# Fitting a nanobody to a SnoaL-like domain

The site on this SnoaL-like domain-containing protein from Mycobacteriaceae posed a mixed chemical problem. Its strands presented mostly aliphatic side chains, while a neighboring loop and helix carried arginine, tyrosine and acidic residues. A binder had to cover the greasy surface without stranding polar groups away from water.

Target sequence: MTGLWSGRYRAEDVVSGDFVGHWPTRDVHGPAELQAVIDDVRRTFRDLQFVIDVGPLHDGDLVAGRWIGTGATRDGPVRYTGNDIIRIANGAIVEYWNGAARA

Starting nanobody sequence: QVQLVQSGGGLVQAGGSLRLSCAASVRIFNLLAMGWYRQAPGKQRELVADILLTGTIRYADSGKGRFTISRDNAKNTVYLQMNRLKPEDTAVYYCHADFIFSEEPEAWGQGTQVTVSS

This is the structural model for those sequences.
């Protein structure tokens, strides 16, 4: 979700009120909780860049993609990959499955 | 590849109106935002207006109350109606689309000159 991680858009303007995001360790409910995750990511990582490695793939209301992310923390450069799935319904992102891993 | 094709623009006297159009070459299934930026000589490109995935509309203060953005989802097209134009609205106007996932950077239209004479 390159646009959201950039800080250009607020979660409430792109996800539904009943949004659910699935991270490996917890679920994230609604725009406010998602915005808090985005803010924490942007505070923790600098110079975030994302490129699509595979996709985007589209079937019905699902969009999926594999991305490569790079940036920097206080401890130096970092690299992540992710396999993400989103569901779009009624003009909003309603569900998200996060598959990010440190490379 | 998504291409954004702009139309409209030109020269108008202060107080006049123009309507800009921007059509996507194909349906965009992973769209986050679509709208308009502008760049005057010697200035940075700045947001004018966009429409976000949920239909939320954002206007920059400089055009608020004078500019209206609309979207035709069936045609993947956005329009910018600019009324009561001022010389300070003179700039190149760029259509812009941003995506949830993208194989390429965000998409930009070719740009169209809007010139407002006093």
């Amino acid at each position: 979700m390159t646009g959201l991680w950039s800080g250009r858009y607020r979660a409430e303007d792109v996800v539904s009120g009943d949004f659910v995001g699935h991270w490996p360790t917890r679920d994230v409910h609604g725009p406010a909780e998602l915005q808090a995750v985005i803010d924490d990511v942007r505070r923790t990582f600098r110079d975030l860049q994302f490129v699509i490695d595979v996709g985007p793939l589209h079937d019905g209301d699902l969009v999926a993609g594999r991305w490569i992310g790079t940036g920097a923390t206080r401890d130096g450069p970092v690299r992540y990959t992710g396999n993400d799935i989103i569901r779009i319904a009624n003009g909003a992102i309603v569900e998200y499955w996060n598959g990010a891993a440190r490379a | 590849q998504v291409q954004l094709v702009q139309s409209g623009g030109g020269l108008v006297q202060a107080g006049g109106s123009l309507r800009l159009s921007c059509a996507a070459s194909v349906r965009i299934f992973n769209l986050l935002a679509m709208g308009w930026y502008r760049q005057a000589p010697g200035k940075q490109r700045e947001l004018v207006a966009d429409i976000l995935l949920t239909g939320t509309i954002r206007y920059a203060d400089s055009g608020k109350g004078r500019f209206t953005i609309s979207r035709d989802n069936a045609k993947n097209t956005v329009y910018l109606q600019m009324n009561r134009l001022k010389p300070e609205d003179t700039a190149v106007y760029y259509c812009h689309a941003d995506f949830i996932f993208s194989e390429e950077p965000e998409a930009w239209g070719q740009g169209t000159q809007v010139t407002v004479s006093s």

Numbering ran sequentially along each chain, without an antibody scheme. Every structure and binding outcome here was computed, and nothing was measured.

In the starting model, the binder's CDR2 loop lay against target Tyr9, Asp13 and Val14, with CDR1 alongside. CDR3 reached across the strands and formed salt bridges with target Arg8. Each mutant was built from the running best, initially this starting design, and compared with it.

## 1. T56S and S102R

Binder Thr56 in CDR2 hydrogen-bonded to target Asp13, while Ser102 in CDR3 grazed target Ile52. As a result of T56S and S102R, much of the predicted affinity was lost. No reliable pose emerged, so the cost of removing a methyl group could not be separated from that of adding a long cation.

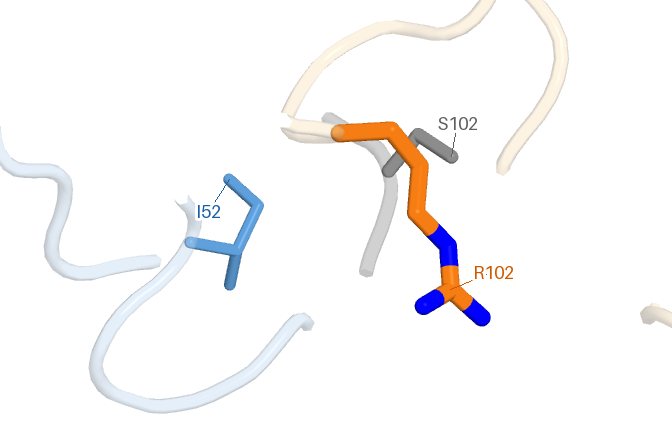
S102R beside target Ile52, with the old side chain gray, the new one orange and target residues blue. Dashes in these pictures mark polar contacts in a single prediction; the description keeps to bonds found in a majority of the models.

## 2. F29L, A33F and E103Y

In the binder's CDR1, Phe29 touched target His58 and Ala33 touched target Tyr9; in CDR3, Glu103 lay against target Ile52, Gly55 and Pro56. As a variant of the running best, this mutant was a far weaker predicted binder. Its placement was uncertain. Phenylalanine may have crowded target Tyr9, though no swap was isolated.

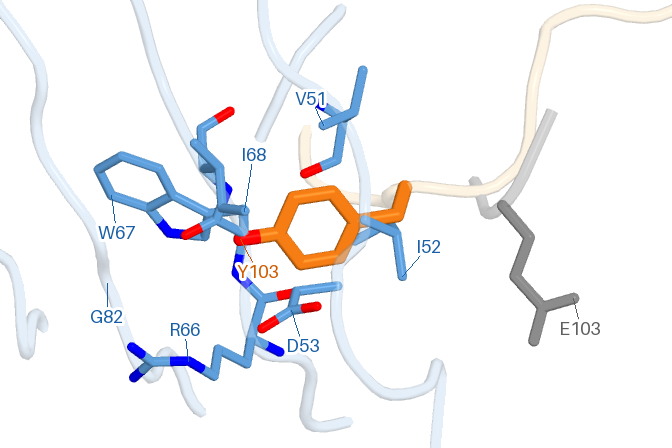
E103Y laid onto the earlier design's pose, near target Ile52, Asp53 and Arg66.

## 3. I100L, F101M and E103A

Binder Ile100 met target Ile86, Ile88 and Ile93, Phe101 covered the patch around target Val63, and Glu103 rested on target Ile52, Gly55 and Pro56. Bearing these CDR3 swaps, the nanobody was predicted to bind far less strongly. No dependable complex was obtained. Leucine and methionine preserved hydrophobicity, so shape may have mattered, as may the truncation at 103.

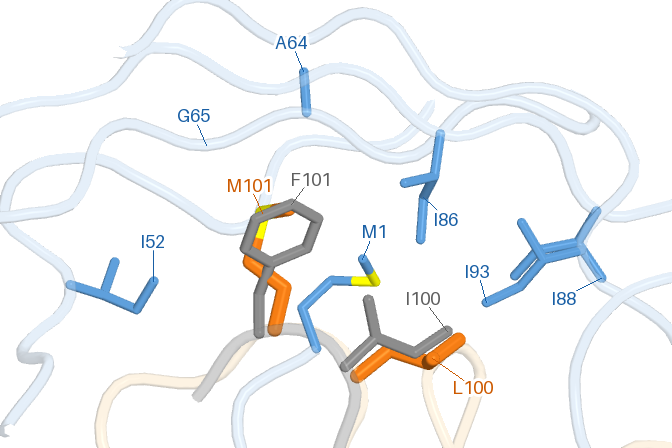
F101M and I100L with target Ile52, Ala64, Ile86 and Ile88.

## 4. D50E and T54V

In CDR2, binder Asp50 brushed target Tyr9, while Thr54 hydrogen-bonded to the backbone of target Asp13 and touched Val14 and Ala92. With D50E and T54V, computed affinity fell steeply. The binder could not be placed confidently. Valine lacks threonine's hydroxyl, a plausible cost, but the longer acid could also have interfered.

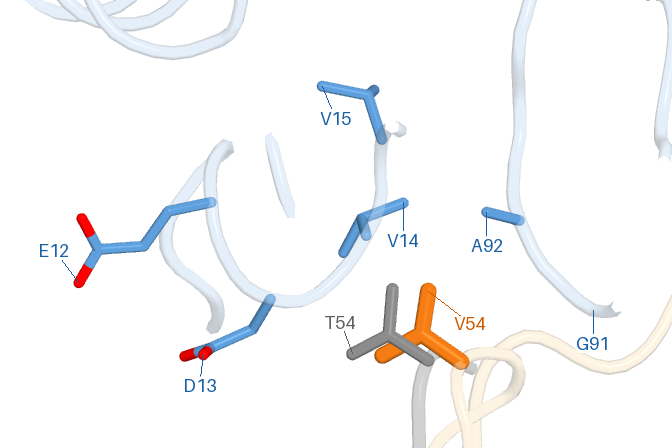
T54V among target Asp13, Val14 and Ala92.

## 5. F101N

Binder Phe101 spread over target Ile52, Pro56, Val63, Ala64, Gly65, Asp84 and Ile86. The F101N variant was modelled as a much weaker binder than the running best. It gave no trustworthy pose. This lone swap suggested that a small polar amide could not replace a broad ring on a largely nonpolar surface.

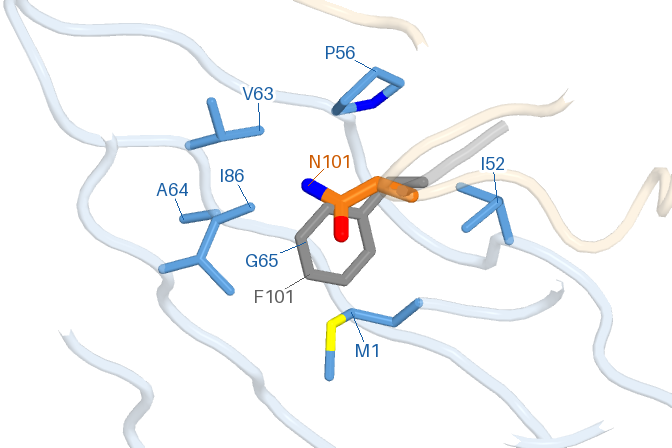
F101N facing target Val63, Ala64, Gly65 and Ile86.

## 6. A33G, L52A and E103R

Binder Ala33 and Leu52 both leaned on target Tyr9, with Leu52 also reaching target Asp13; binder Glu103 touched target Ile52, Gly55 and Pro56. Carrying these swaps, the nanobody was predicted to bind far more strongly and became the running best.

Binder Gly33 only skimmed the tyrosine, Ala52 kept leucine's partners, and Arg103 made slight contact, while His96 newly met target Arg8. Smaller side chains may have eased the fit around target Tyr9, and arginine may have suited the vicinity of target Asp53 better than an acid did. Credit could not be divided.

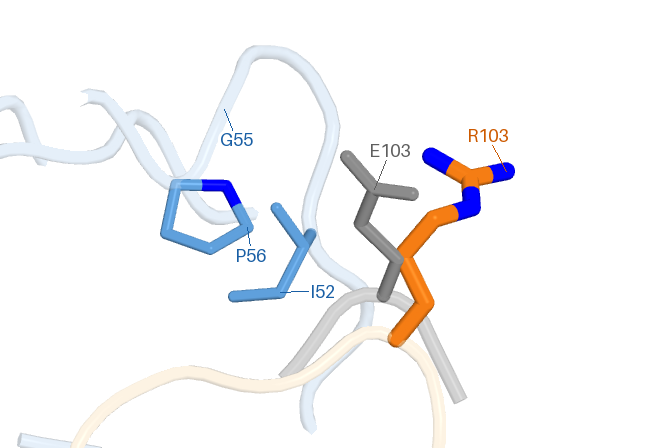
E103R beside target Ile52, Gly55 and Pro56.

## 7. T56S

Binder Thr56 still rested against target Asp13 and hydrogen-bonded to it. As a result of T56S alone, predicted affinity was lost. Serine kept both interactions, so the contacts did not explain the decline. Threonine's methyl group may have helped hold the hydroxyl in position.

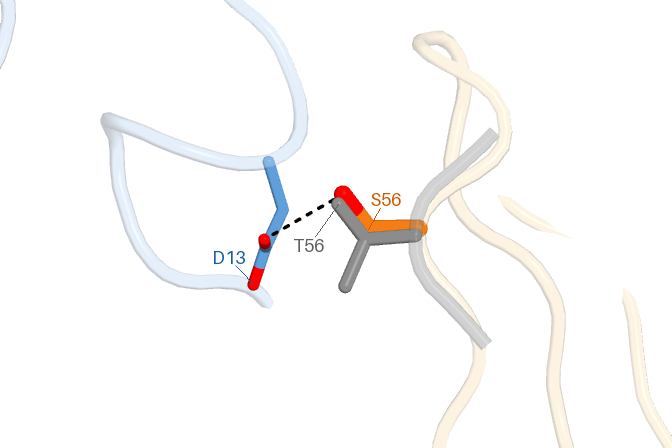
T56S next to target Asp13.

## 8. L53V, T54R and S102W

Binder Leu53 in CDR2 nestled against target Val14, Gly91 and Ala92, Thr54 bonded to target Asp13's backbone, and Ser102 grazed target Ile52. Relative to the running best, this mutant was a far weaker binder in the prediction. With no convincing pose, the shortened leucine and the added bulk both remained possible causes.

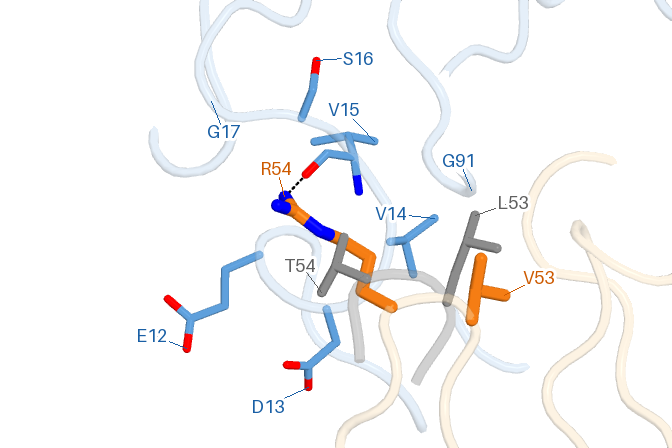
T54R and L53V near target Glu12, Asp13, Val14 and Gly91.

## 9. F29D

Binder Phe29 now lay against target Pro56, His58 and Val63. Bearing F29D, the nanobody was expected to bind more strongly, and the swap was carried forward.

Asp29 had no lasting target contact. Elsewhere, binder Phe99 gained a backbone hydrogen bond with target Gly3, and Phe101 traded target Pro56 for Ile52 and Gly65. The benefit seemed indirect, perhaps because removing the CDR1 ring let CDR3 settle differently.

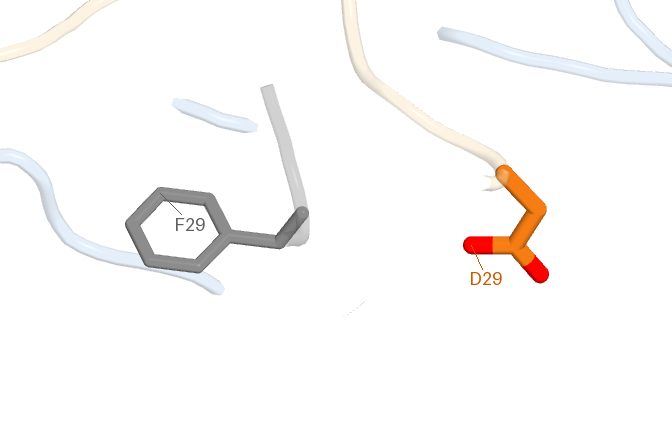
F29D with the old binder laid onto the new pose and no target residue near enough to draw.

## 10. L53A and T56I

Binder Leu53 covered target Val14, Gly91 and Ala92, and Thr56 hydrogen-bonded to target Asp13. These swaps brought a large loss of computed affinity. Ala53 retained only target Val14, while Ile56 hardly reached target Glu12 and Asp13. Reduced nonpolar cover and the missing hydroxyl probably both contributed.

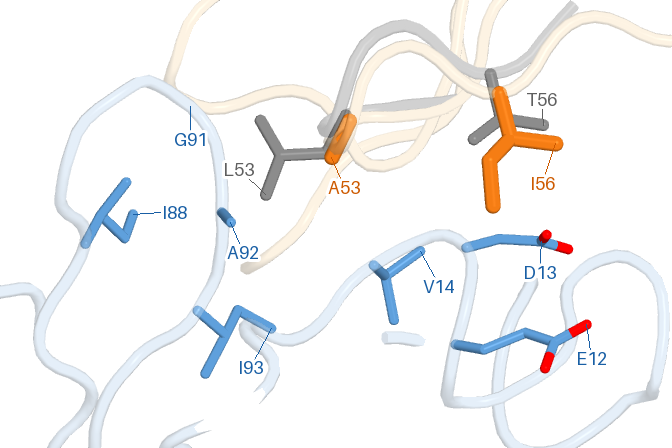
L53A and T56I with target Asp13, Val14, Gly91 and Ala92.

## 11. T54R

Binder Thr54 engaged the backbone of target Asp13 and touched Val14 and Ala92. As a variant of the running best, T54R was predicted to be about equally effective and was not kept.

Arg54 preserved the backbone-to-backbone bond, but its side chain bonded to the backbone of target Glu12 and Val15. Ordering a flexible side chain may have offset any gain. The result also made T54R unlikely to be the sole cause of mutant 8's decline.

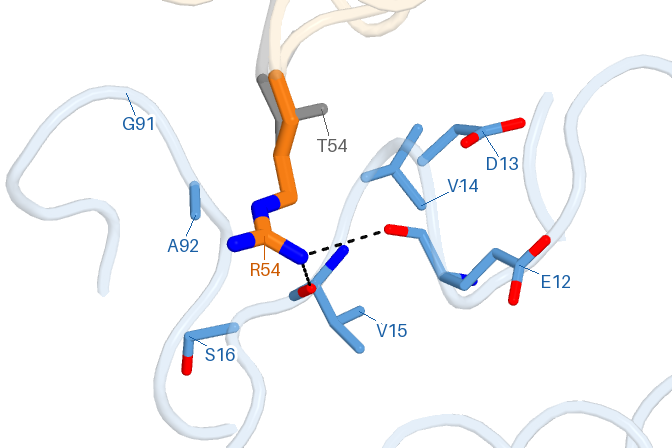
T54R alongside target Glu12, Asp13, Val14 and Val15.

## 12. R103T

In the running best, binder Arg103 hydrogen-bonded to the backbone of target Ile52 and Gly55. With R103T, the nanobody bound less strongly in the model. Thr103 merely brushed target Phe50 and Ile52, and binder Ile100 lost contact with target Ile86 and Ile88. Threonine was probably too short to reach the same backbone carbonyls.

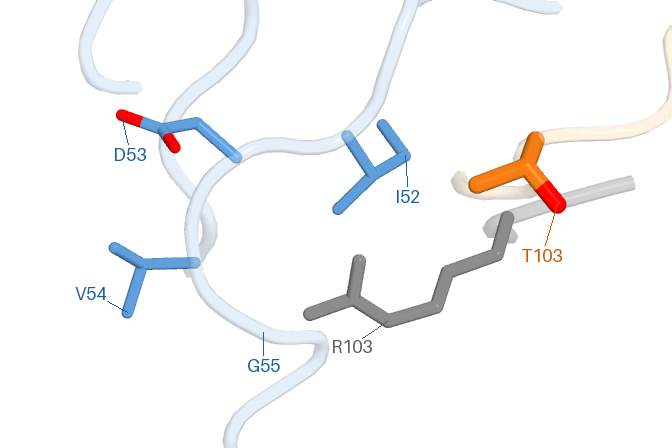
R103T beside target Ile52, Asp53 and Gly55.

## 13. N30D, A52L and S102R

Binder Asn30 in CDR1 skimmed target Ile88, Ala52 touched target Tyr9 and Asp13, and Ser102 shared a backbone hydrogen bond with target Met1. As a result of these swaps, predicted affinity dropped sharply. No pose was reliable enough to interpret. S102R had also featured in mutant 1, but renewed bulk at 52 or the added acid could equally have been responsible.

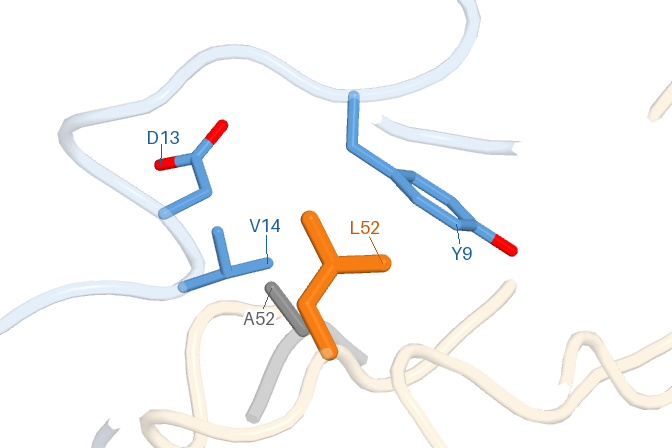
A52L near target Tyr9, Asp13 and Val14.

## 14. D50Y

Binder Asp50 sat against target Tyr9. The D50Y variant was a weaker predicted binder than the running best. Tyr50 kept that contact and hydrogen-bonded to target Asp13, but binder Thr56 lost its own bond there. Binder Arg58 also gave up its bond to target Arg8's backbone and approached target Arg10. The new bond apparently did not repay the disrupted network and the closeness of like charges.

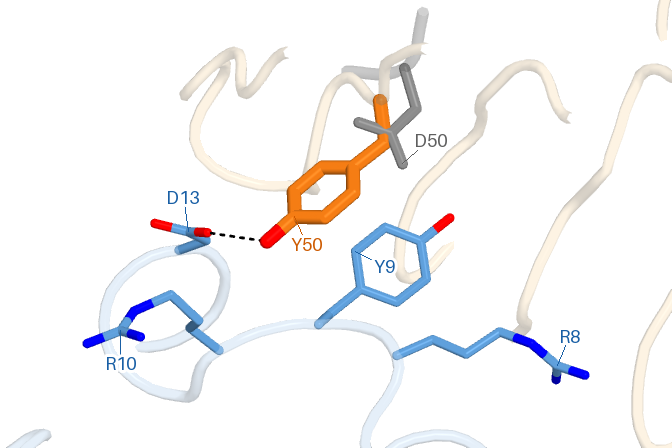
D50Y among target Arg8, Tyr9, Arg10 and Asp13.

## 15. A52F and F99L

Binder Ala52 touched target Tyr9 and Asp13, while Phe99 in CDR3 bonded through its backbone to target Gly3. Bearing A52F and F99L, the nanobody was predicted to bind much less strongly.

Phe52 kept the same partners, but binder Asp50 and Thr56 lost their packing against them, and Leu99 only grazed target Met1. The ring may have wedged CDR2 outward, although the swap at 99 could have contributed.

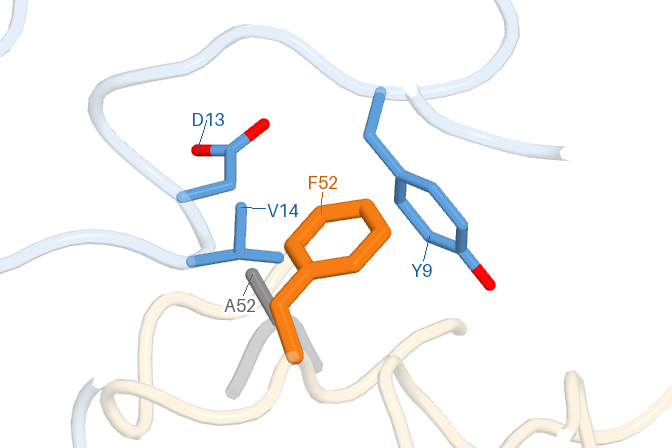
A52F with target Tyr9, Asp13 and Val14.

## 16. D98Y, F101R and E106Q

Binder Asp98 and Glu106 formed salt bridges with target Arg8, and Phe101 covered the nonpolar strand patch. With these CDR3 swaps, much of the computed affinity was lost. The complex could not be modelled confidently. Removing the acids and sending a charge toward a greasy surface were both plausible causes.

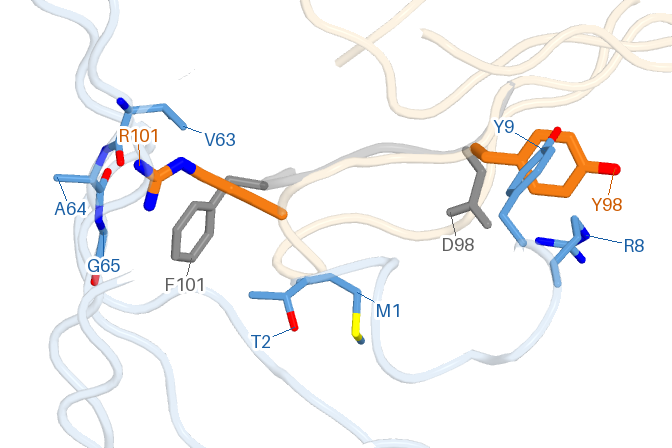
F101R and D98Y laid onto the earlier design's pose, near target Arg8, Tyr9 and Val63.

## 17. T54K and F99V

Binder Thr54 hydrogen-bonded to the backbone of target Asp13, as Phe99 did to that of target Gly3. This mutant was a stronger predicted binder than the running best and replaced it.

Lys54 kept the backbone-to-backbone bond and also bonded to the backbone of target Glu12 and Val15. Val99 scarcely met target Met1, while binder Asp98 gained a bond to target Gly3's backbone. Lysine may have suited the carbonyls at the helix end, yet arginine had made the same contacts without benefit, so F99V or the pairing could have mattered.

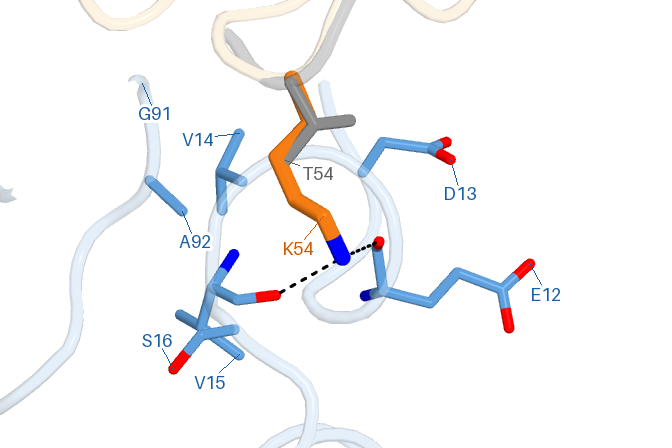
T54K alongside target Glu12, Asp13, Val14 and Val15.

## 18. N30D, A52L and K54T

Binder Asn30 rested on target Ile88, Ala52 met target Tyr9 and Asp13, and Lys54 bonded to the backbone of target Glu12 and Val15. Carrying these swaps, the nanobody was expected to bind far less strongly.

Asp30 left the isoleucine and just brushed target His58, Thr54 lacked lysine's longer-reaching bonds, and Leu52 found no new partners. Every enlargement of Ala52 so far had accompanied a steep decline, which suggested crowding, though other swaps were always present.

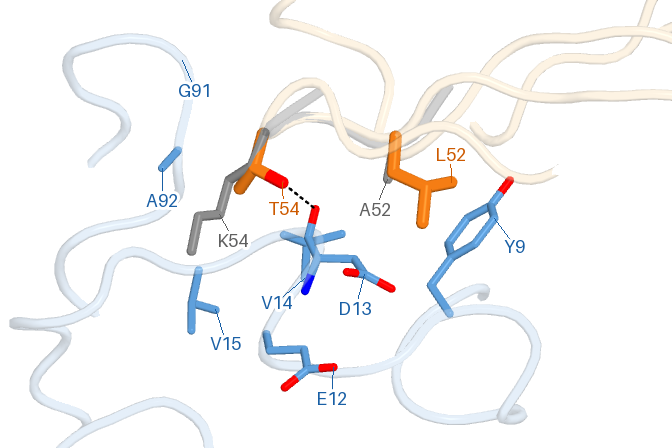
K54T and A52L near target Tyr9, Glu12, Asp13 and Val15.

## 19. A52V, T56V and F101L

Binder Ala52 touched target Tyr9 and Asp13, Thr56 hydrogen-bonded to that aspartate, and Phe101 spanned the strand patch. As a result of these swaps, modelled affinity was lost.

Val52 kept alanine's partners, Val56 touched target Asp13 without a hydrogen bond, and Leu101 reached only target Met1, Val63 and Ala64. The missing hydroxyl and smaller hydrophobic footprint were likely costs, though neither was isolated.

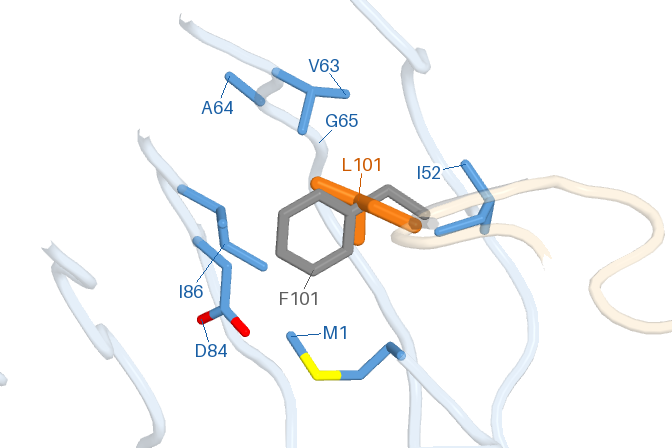
F101L facing target Met1, Val63, Ala64 and Ile86.

## The resulting design and what the target favored

The overall best was mutant 17, which carried F29D, A33G, L52A, T54K, F99V and E103R. It was predicted to bind far more strongly than the start, with a confidently modelled interface.

Final sequence: QVQLVQSGGGLVQAGGSLRLSCAASVRIDNLLGMGWYRQAPGKQRELVADIALKGTIRYADSGKGRFTISRDNAKNTVYLQMNRLKPEDTAVYYCHADVIFSREPEAWGQGTQVTVSS

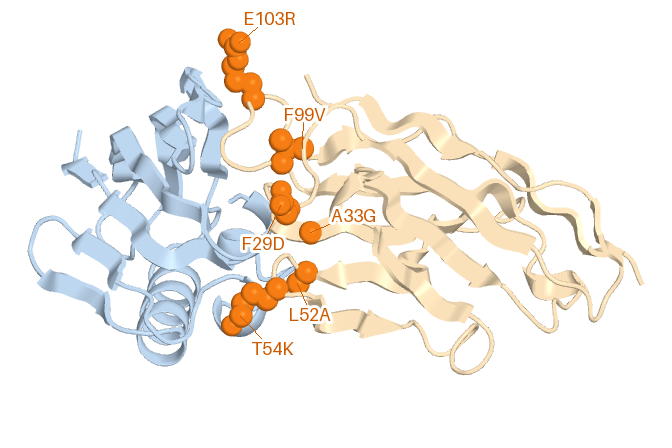
The whole final complex, with the target pale blue, the binder pale orange and side chains that differ from the start as orange spheres.

The predictions favored a hydrophobic CDR3 anchor, with binder Phe101 over target Val63, Ala64, Gly65 and Ile86, and Ile100 beside it. Around this anchor, the binder's acidic Asp98 and Glu106 paired with target Arg8, and a long arginine at 103 did better than threonine near target Ile52.

On the helical side, the favored binder covered target Val14 with Leu32 and Leu53 and offered Thr56's hydroxyl to target Asp13. It kept small residues at 33 and 52 near target Tyr9, and a hydrogen-bond donor at 54, although the evidence for these came mostly from combined swaps.

The predictions disfavored polar replacements for binder Phe101, tyrosine at 50 and even serine at 56. Mutants that shortened Leu53 or enlarged Ala52 or Ser102 also fared poorly, always alongside other swaps. More contact was not always preferred: at binder position 29, an aspartate with no steady partner did better than a phenylalanine lying on the target.